Nanobody mutations against a Flavobacterium PKD domain-containing protein

The nanobody covers a patch of this Flavobacterium PKD domain-containing protein made of β-strand surface and neighbouring loops. Near the target's N-terminus, the patch offers a phenylalanine and a leucine among polar residues. Further along the chain, a short loop leads into a strand bearing valines, a threonine and a methionine.

Target sequence: MHNSTDTNFPKLMNYSVEYSGTGTLAEVKWNFGDGTTGAGTVVTHMYTAAGTYEAKADVTIKKEGSECTSTLKRTVTVD

Starting nanobody: DVQLQASGGGSVQAGGSLRLSCVASQNIEDFYSMGWYRQVPGSQRERVALIIDGRAYYAGSVEGRFTISRDNAKNSIYLQMNNLKPEDSAVYYCRAIRGREYWGQGTQVTVSS

Structure prediction before any mutation:
């Protein structure tokens, strides 16, 4: 899980997930910590207020007919 | 797979206007985010305007001068650039996000004083 800010957009946060294992990255679901959600391996989210948020990514990997979902977390601050 | 085609660049004098177009190879109705970036050679690309969830946002340096818009019927987004300044000279790229990110080729904008 990776996040980055944007100098031109103080309340914007870029999020991404990379997977290099032997399975297939089937799904990524996001909770941005402000009551909103998103989907996909790359998302760009605009927060409405400055603050500290806990972002979560639920990553689902398919391998040999099985599924495994892991939750990744990151505390982020936007101005 | 989505392909983006940017066009509409050119040369204008300061104070002039240009309208950039970005046409997608697929319906854009369900795209999460679409936007415009620009880059001067040797520098990082910088985001100048974007649409997220139907709302438009702008970098401070272009706010009030640039307008981003979307036409779902033509699978296109536009950047109307008014009151252009020499510092707006750059290669402009469109970007779209639906599951992953997609980039168009650049279109050159040159503003002479």
């Amino acid at each position: 899980m990776h996040n980055s800010t944007d100098t031109n957009f103080p309340k914007l946060m870029n999020y991404s997930v990379e997977y290099s294992g032997t399975g297939t990255l089937a799904e990524v679901k996001w909770n941005f910590g402000d009551g909103t959600t998103g989907a996909g391996t790359v998302v760009t989210h605009m927060y409405t207020a400055a603050g500290t948020y806990e972002a979560k990514a639920d990553v689902t990997i398919k391998k040999e007919g099985s599924e495994c979902t892991s939750t990744l977390k990151r505390t982020v601050t936007v101005d | 797979d989505v392909q983006l085609q940017a066009s509409g660049g050119g040369s204008v004098q300061a104070g002039g206007s240009l309208r950039l177009s970005c046409v997608a190879s697929q319906n854009i109705e369900d795209f999460y985010s679409m936007g415009w970036y620009r880059q001067v050679p040797g520098s990082q690309r910088e985001r100048v305007a974007l649409i997220i969830d139907g709302r438009a946002y702008y970098a401070g340096s272009v706010e009030g001068r640039f307008t981003i818009s979307r036409d779902n019927a033509k699978n296109s987004i536009y950047l109307q650039m008014n009151n252009l300044k020499p510092e707006d000279s750059a290669v402009y790229y469109c970007r779209a996000i639906r599951g992953r990110e997609y980039w168009g080729q650049g279109t050159q904008v040159t503003v002479s004083s």

All structures and binding outcomes here come from computation, and none has been measured. Residues are numbered sequentially along each chain, without an antibody numbering scheme.

In the starting model, the binder's framework residue Arg47 forms a salt bridge with target Asp6, hydrogen bonds to Asn8 and Asn14, and lies against Phe9 and Leu12. Its neighbour Glu46 also bonds to target Asn8. The binder's CDR2 covers the target's Asn8, Phe9, Leu12, Thr44 and Met46, while CDR1 and CDR3 meet the stretch from Thr41 to Thr44. Each variant is made from, and compared with, the best design so far.

Variant 1. My read of the prediction for L50M is probably no real difference in affinity. The binder's Leu50, in CDR2, rests against target Phe9 and Leu12. Methionine is similarly hydrophobic but more flexible, which may make it a fair substitute, though the variant's pose is too uncertain to confirm that. Leucine stays.

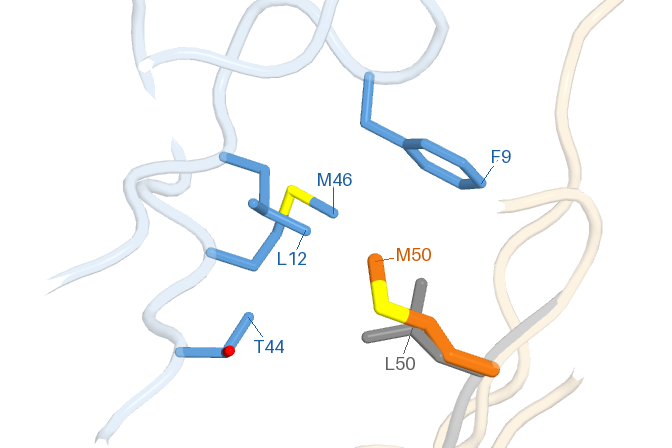
L50M beside target Phe9, Leu12, Thr44 and Met46, with the old side chain gray, the new one orange and target residues blue. Dashes in these pictures mark polar contacts in a single prediction; the text counts only contacts that most of the models share.

Variant 2. Predicted affinity for G99N goes down. The binder's Gly99, in CDR3, hydrogen bonds through its backbone to target Thr41 and Val42. Asparagine may bring a polar group to a spot with no good partner for it, but the model cannot place this variant reliably. Glycine is retained.

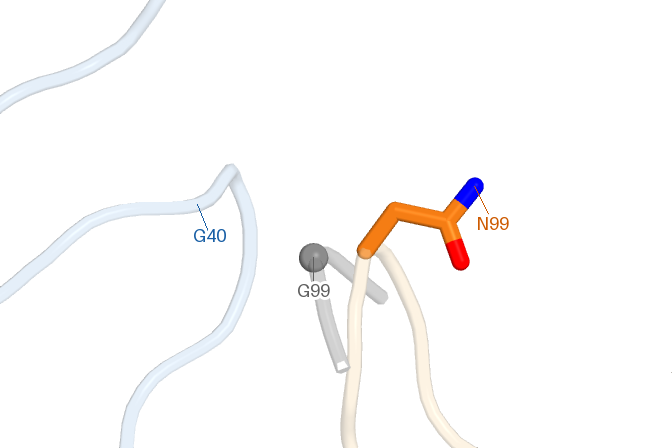
G99N near target Gly40.

Variant 3. Per the model, Y58F moves binding neither up nor down. This CDR2 residue only grazes target Phe9, with or without its hydroxyl, so that group seems to matter little. The mutation is not kept.

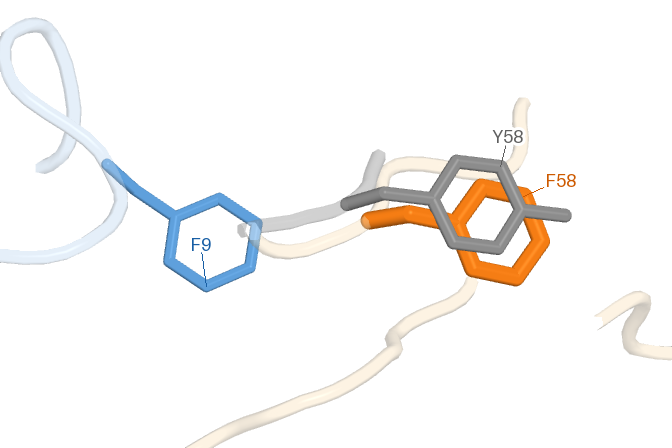
Y58F near target Phe9.

Variant 4. I52V appears detrimental to predicted binding. The binder's Ile52, in CDR2, sits against target Thr44. Valine is a carbon shorter and may give up some contact without offering a polar interaction in return, although there is no dependable pose to check. Isoleucine stays.

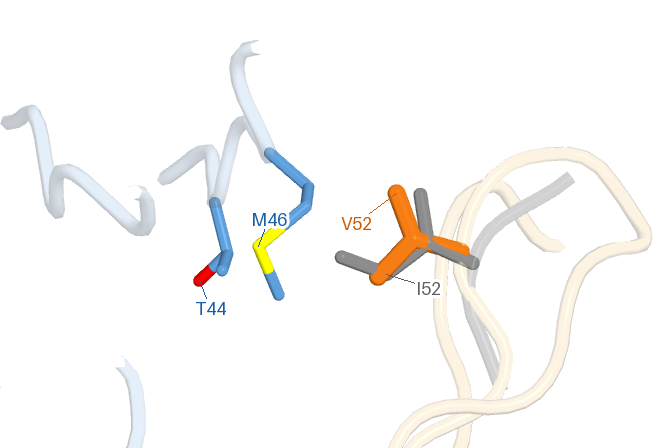
I52V with target Thr44 and Met46.

Variant 5. With Y57I, modelled binding gets worse. The ring of the binder's Tyr57, in CDR2, lies against target Phe9 and Met46, both good partners for an aromatic side chain. The isoleucine variant settles into no clear pose, so the cause of the loss remains open. Tyrosine is retained.

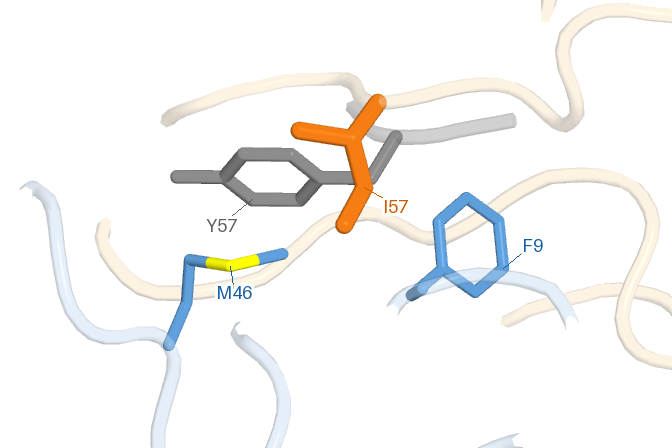
Y57I with target Phe9 and Met46.

Variant 6. A59Y seems to diminish predicted affinity. The binder's Ala59, in the CDR2 region, fits against target Asn8 and Phe9. A tyrosine ring may be too bulky where a methyl group already reaches the target, though the variant's placement is uncertain. Alanine stays.

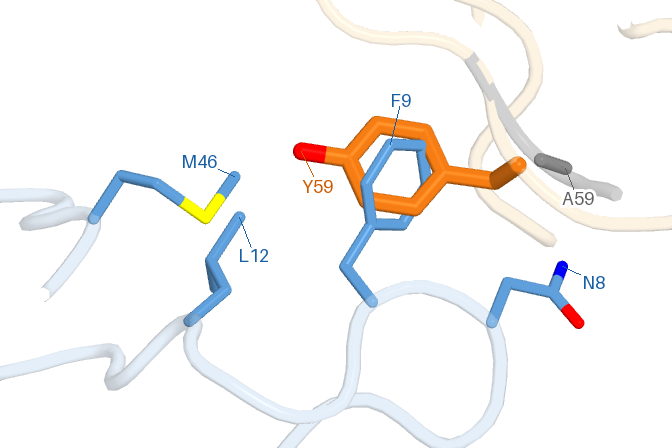
A59Y laid onto the earlier design's pose, with target Asn8, Phe9, Leu12 and Met46.

Variant 7. I read Y32N as a probable gain in predicted affinity. In CDR1, the binder's Tyr32 touches target Val43 and Thr44 and hydrogen bonds to the Thr44 backbone. Asparagine keeps that bond and the Val43 contact with less bulk. Binder Ile52 now reaches target Met46 and binder Arg47 lies against Asp6, while the hydrogen bonds to target Asn8 and the contact of binder Leu50 with Leu12 are lost. The smaller residue may let the nanobody seat differently. Y32N is carried forward.

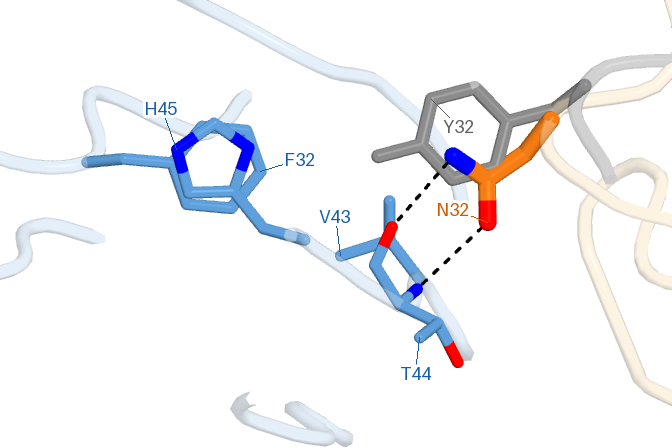
Y32N with the target's Phe32, Val43, Thr44 and His45.

Variant 8. Predicted affinity for R100N stays the same. This CDR3 position only skims target Thr41 and Val42 with either side chain, so arginine's length and charge seem to contribute little. The mutation is not kept.

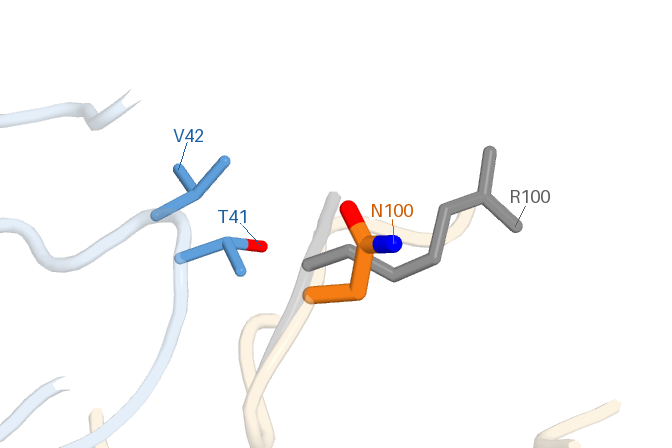
R100N near target Thr41 and Val42.

Variant 9. The model puts binding after I52N level with the best design so far. The binder's Ile52 packs against target Thr44 and Met46, whereas asparagine hydrogen bonds to Thr44. Binder Asn32 gains a further bond to that threonine and the bonds to target Asn8 return, while binder Arg47 loses its packing against Asp6. Polar contacts plausibly make up for the lost hydrophobic ones, a trade valine could not offer. Isoleucine stays.

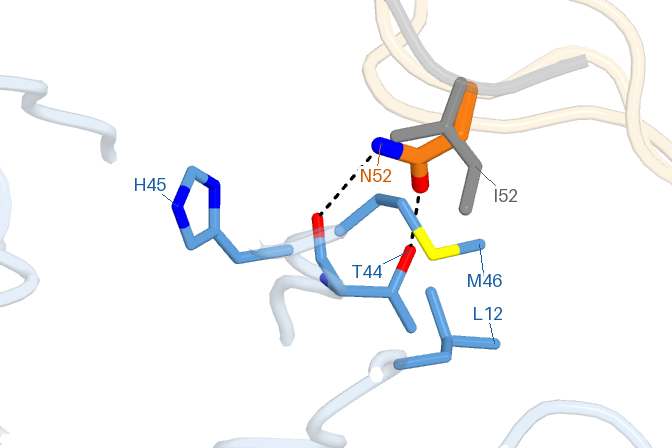
I52N with target Leu12, Thr44, His45 and Met46.

Variant 10. G99L appears strongly beneficial to predicted binding. The binder keeps its backbone hydrogen bonds to target Thr41 and Val42, and the new leucine settles against target Ala39 and Gly40. These small residues leave an accessible surface that a branched nonpolar side chain can cover, which likely explains the large gain. G99L joins Y32N in the best design so far.

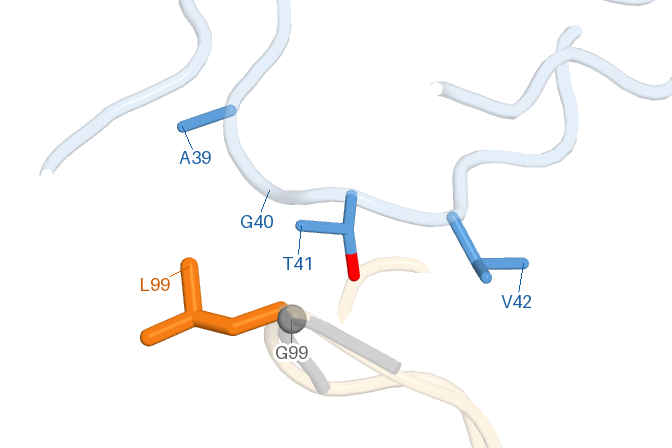
G99L with target Ala39, Gly40, Thr41 and Val42.

Variant 11. When it comes to L99H, computed binding gets worse. Histidine preserves the backbone bonds but loses leucine's contacts with target Ala39 and Gly40. Its flat, polar ring seems a poorer match for that surface, and a new contact between binder Ile97 and target Val43 does not make up the difference. Leucine stays.

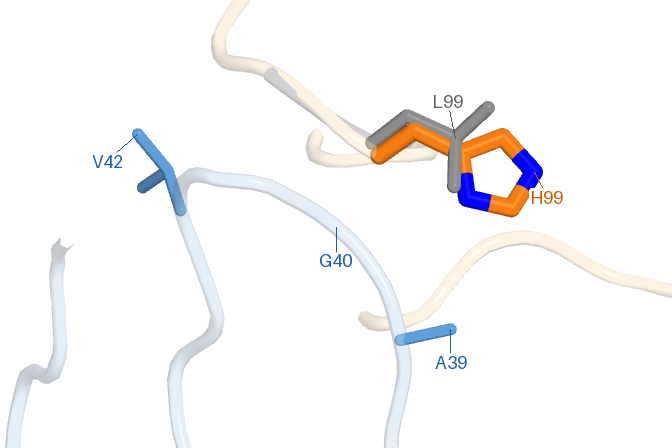
L99H with target Ala39, Gly40 and Val42.

Variant 12. L99Q seems to lower predicted affinity. Glutamine holds the backbone bonds and still touches target Gly40, but it loses Ala39. Its amide tip is probably less suited than leucine's methyl groups to covering alanine. Leucine is retained.

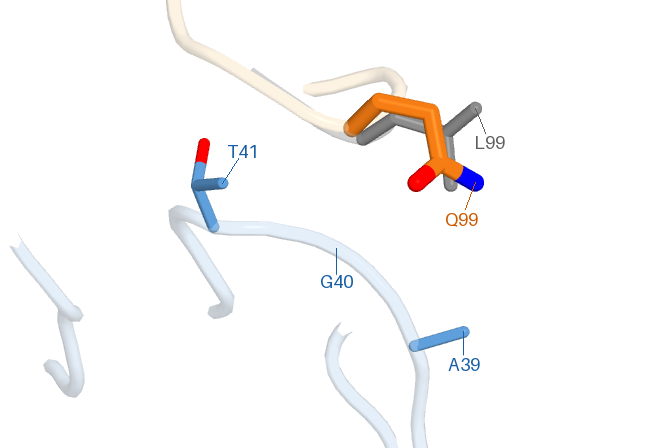
L99Q with target Ala39, Gly40 and Thr41.

Variant 13. My read of the model on N32D is probably a large loss in affinity. The binder's Asn32 touches target Val43 and bonds to the Thr44 backbone, while aspartate does neither and only brushes Ala39. Binder Leu99 also loses its backbone bond to target Val42, and renewed contacts with target Asn8 do not compensate. Tyrosine and asparagine can both donate a hydrogen bond and charged aspartate cannot, which suggests this position needs a donor. Asparagine stays.

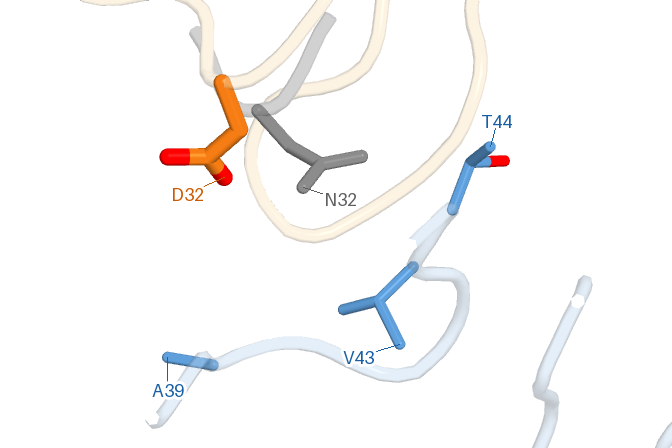
N32D with target Ala39, Val43 and Thr44.

Variant 14. Predicted affinity for Y57V is about unchanged. Valine keeps tyrosine's contact with target Phe9 but not with Met46. Binder Arg55 picks up that methionine, and binder Ile52 gains target Leu12 and His45, so neighbours may be compensating. The ring is evidently dispensable in this design, though the contacts do not say why isoleucine fared worse in the starting one. Tyrosine stays.

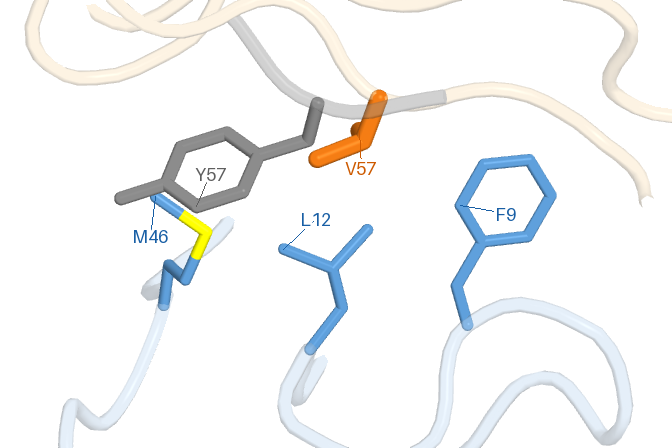
Y57V with target Phe9, Leu12 and Met46.

Variant 15. Per the model, E101A moves binding upward. This CDR3 residue has only marginal contact with target Val42 before and after. The visible changes lie elsewhere, as binder Glu46, Arg47 and Ala59 all regain contact with target Asn8. Removing a charge near a hydrophobic residue may help, but the local contacts do not explain the gain. E101A is carried forward.

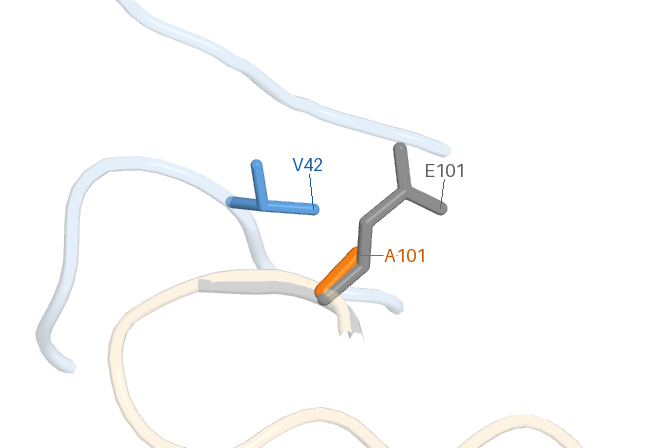
E101A near target Val42.

Variant 16. L99N appears strongly detrimental to predicted binding. The backbone bonds survive, but the binder no longer covers target Ala39 and Gly40. Asparagine is branched much like leucine, so the loss suggests that nonpolar character matters as well as shape. Leucine stays.

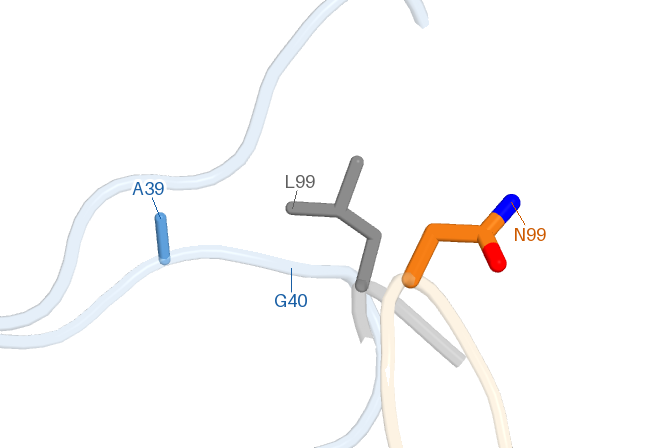
L99N with target Ala39 and Gly40.

Variant 17. With R100N, now tried alongside Leu99 and Ala101, modelled binding stays where it was. Either side chain again makes only glancing contact with target Thr41 and Val42, consistent with a peripheral position. Arginine is retained.

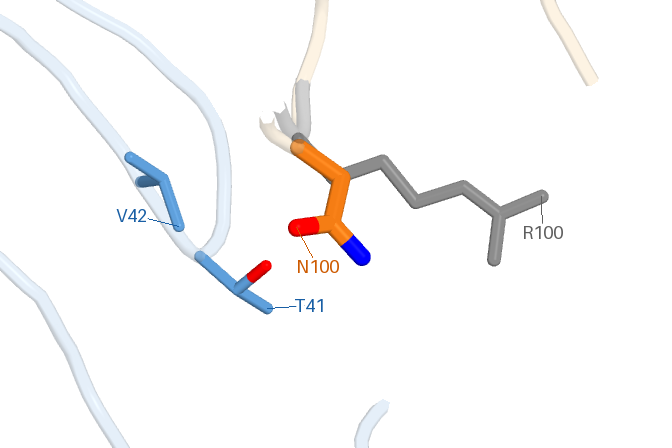
R100N beside target Thr41 and Val42.

Variant 18. L99G seems to cut predicted affinity sharply. Restoring glycine keeps the backbone bonds but uncovers target Ala39 and Gly40. The hydrogen bonds to target Asn8 also go, as does the contact of binder Ile52 with Thr44. The reversal supports the idea that leucine's side chain adds much that the backbone cannot supply. Leucine stays.

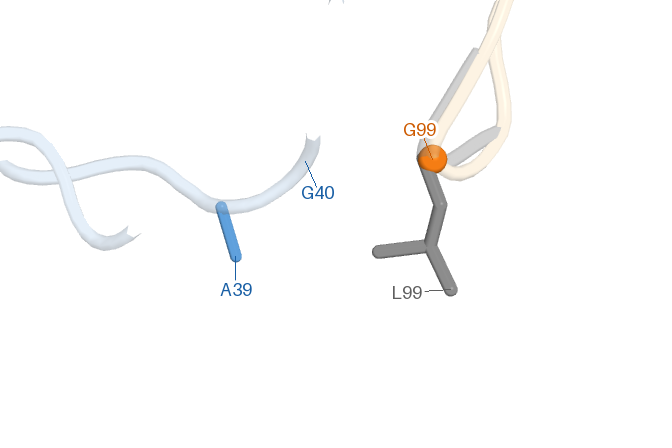
L99G with target Ala39 and Gly40.

Variant 19. I read Y58S as a likely gain in computed affinity. The binder's Tyr58 just brushes target Asn8 and Phe9, and serine brushes only Phe9, while binder Ile52 gains contact with target Met46. Since phenylalanine made no difference here, removing the ring may let CDR2 settle better, though such faint contacts cannot establish that. Y58S is kept.

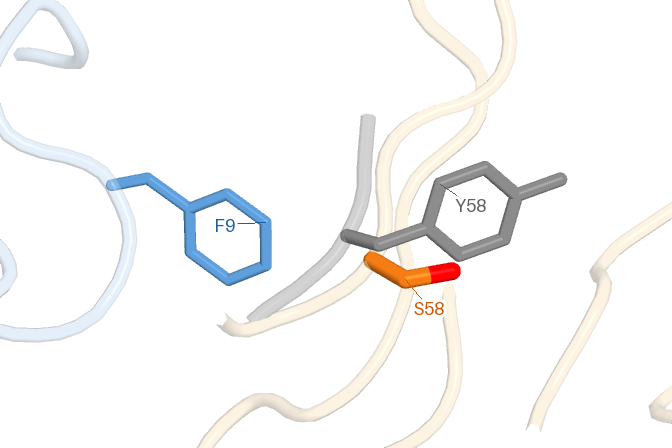
Y58S near target Phe9.

The best design overall is Y32N/Y58S/G99L/E101A. It is predicted to bind far better than the starting nanobody, and its interface is modelled with confidence.

Final nanobody: DVQLQASGGGSVQAGGSLRLSCVASQNIEDFNSMGWYRQVPGSQRERVALIIDGRAYSAGSVEGRFTISRDNAKNSIYLQMNNLKPEDSAVYYCRAIRLRAYWGQGTQVTVSS

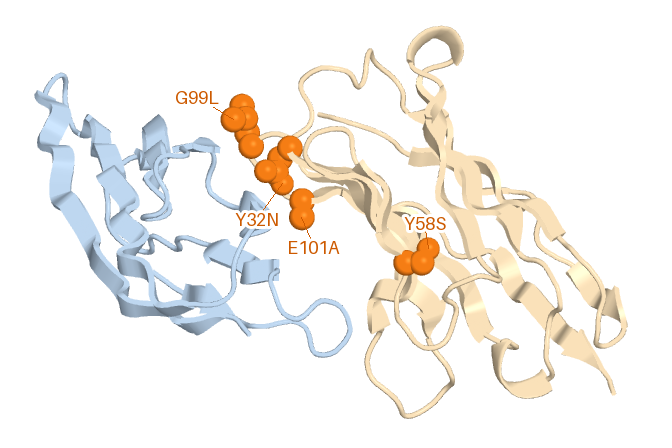
The whole final complex, with the target pale blue, the binder pale orange and side chains that differ from the start as orange spheres.

Above all, the predictions favor a binder that covers target Ala39 and Gly40 with a nonpolar side chain while bonding through its backbone to Thr41 and Val42. Leucine at binder position 99 does both, and glycine, asparagine, glutamine and histidine all fall short of it. At binder position 32, they favor a compact, neutral hydrogen-bond donor for the target's Thr44 backbone, with aspartate the residue to avoid.

Across target Phe9, Leu12, Thr44 and Met46, the favored design uses the binder's Leu50, Ile52 and Tyr57. Methionine at 50, asparagine at 52 and valine at 57 are tolerated, whereas valine at 52 and isoleucine at 57 lower predicted binding. Binder Arg47, anchored on target Asp6, Asn8 and Asn14, and binder Ile97, against Val42, also carry the modelled interface, though neither is tested by mutation. Around the edges, the predictions favor small side chains, with serine at binder position 58 and alanine at 59 and 101. Position 100 accepts arginine or asparagine, and a bulky ring at 59 is best avoided.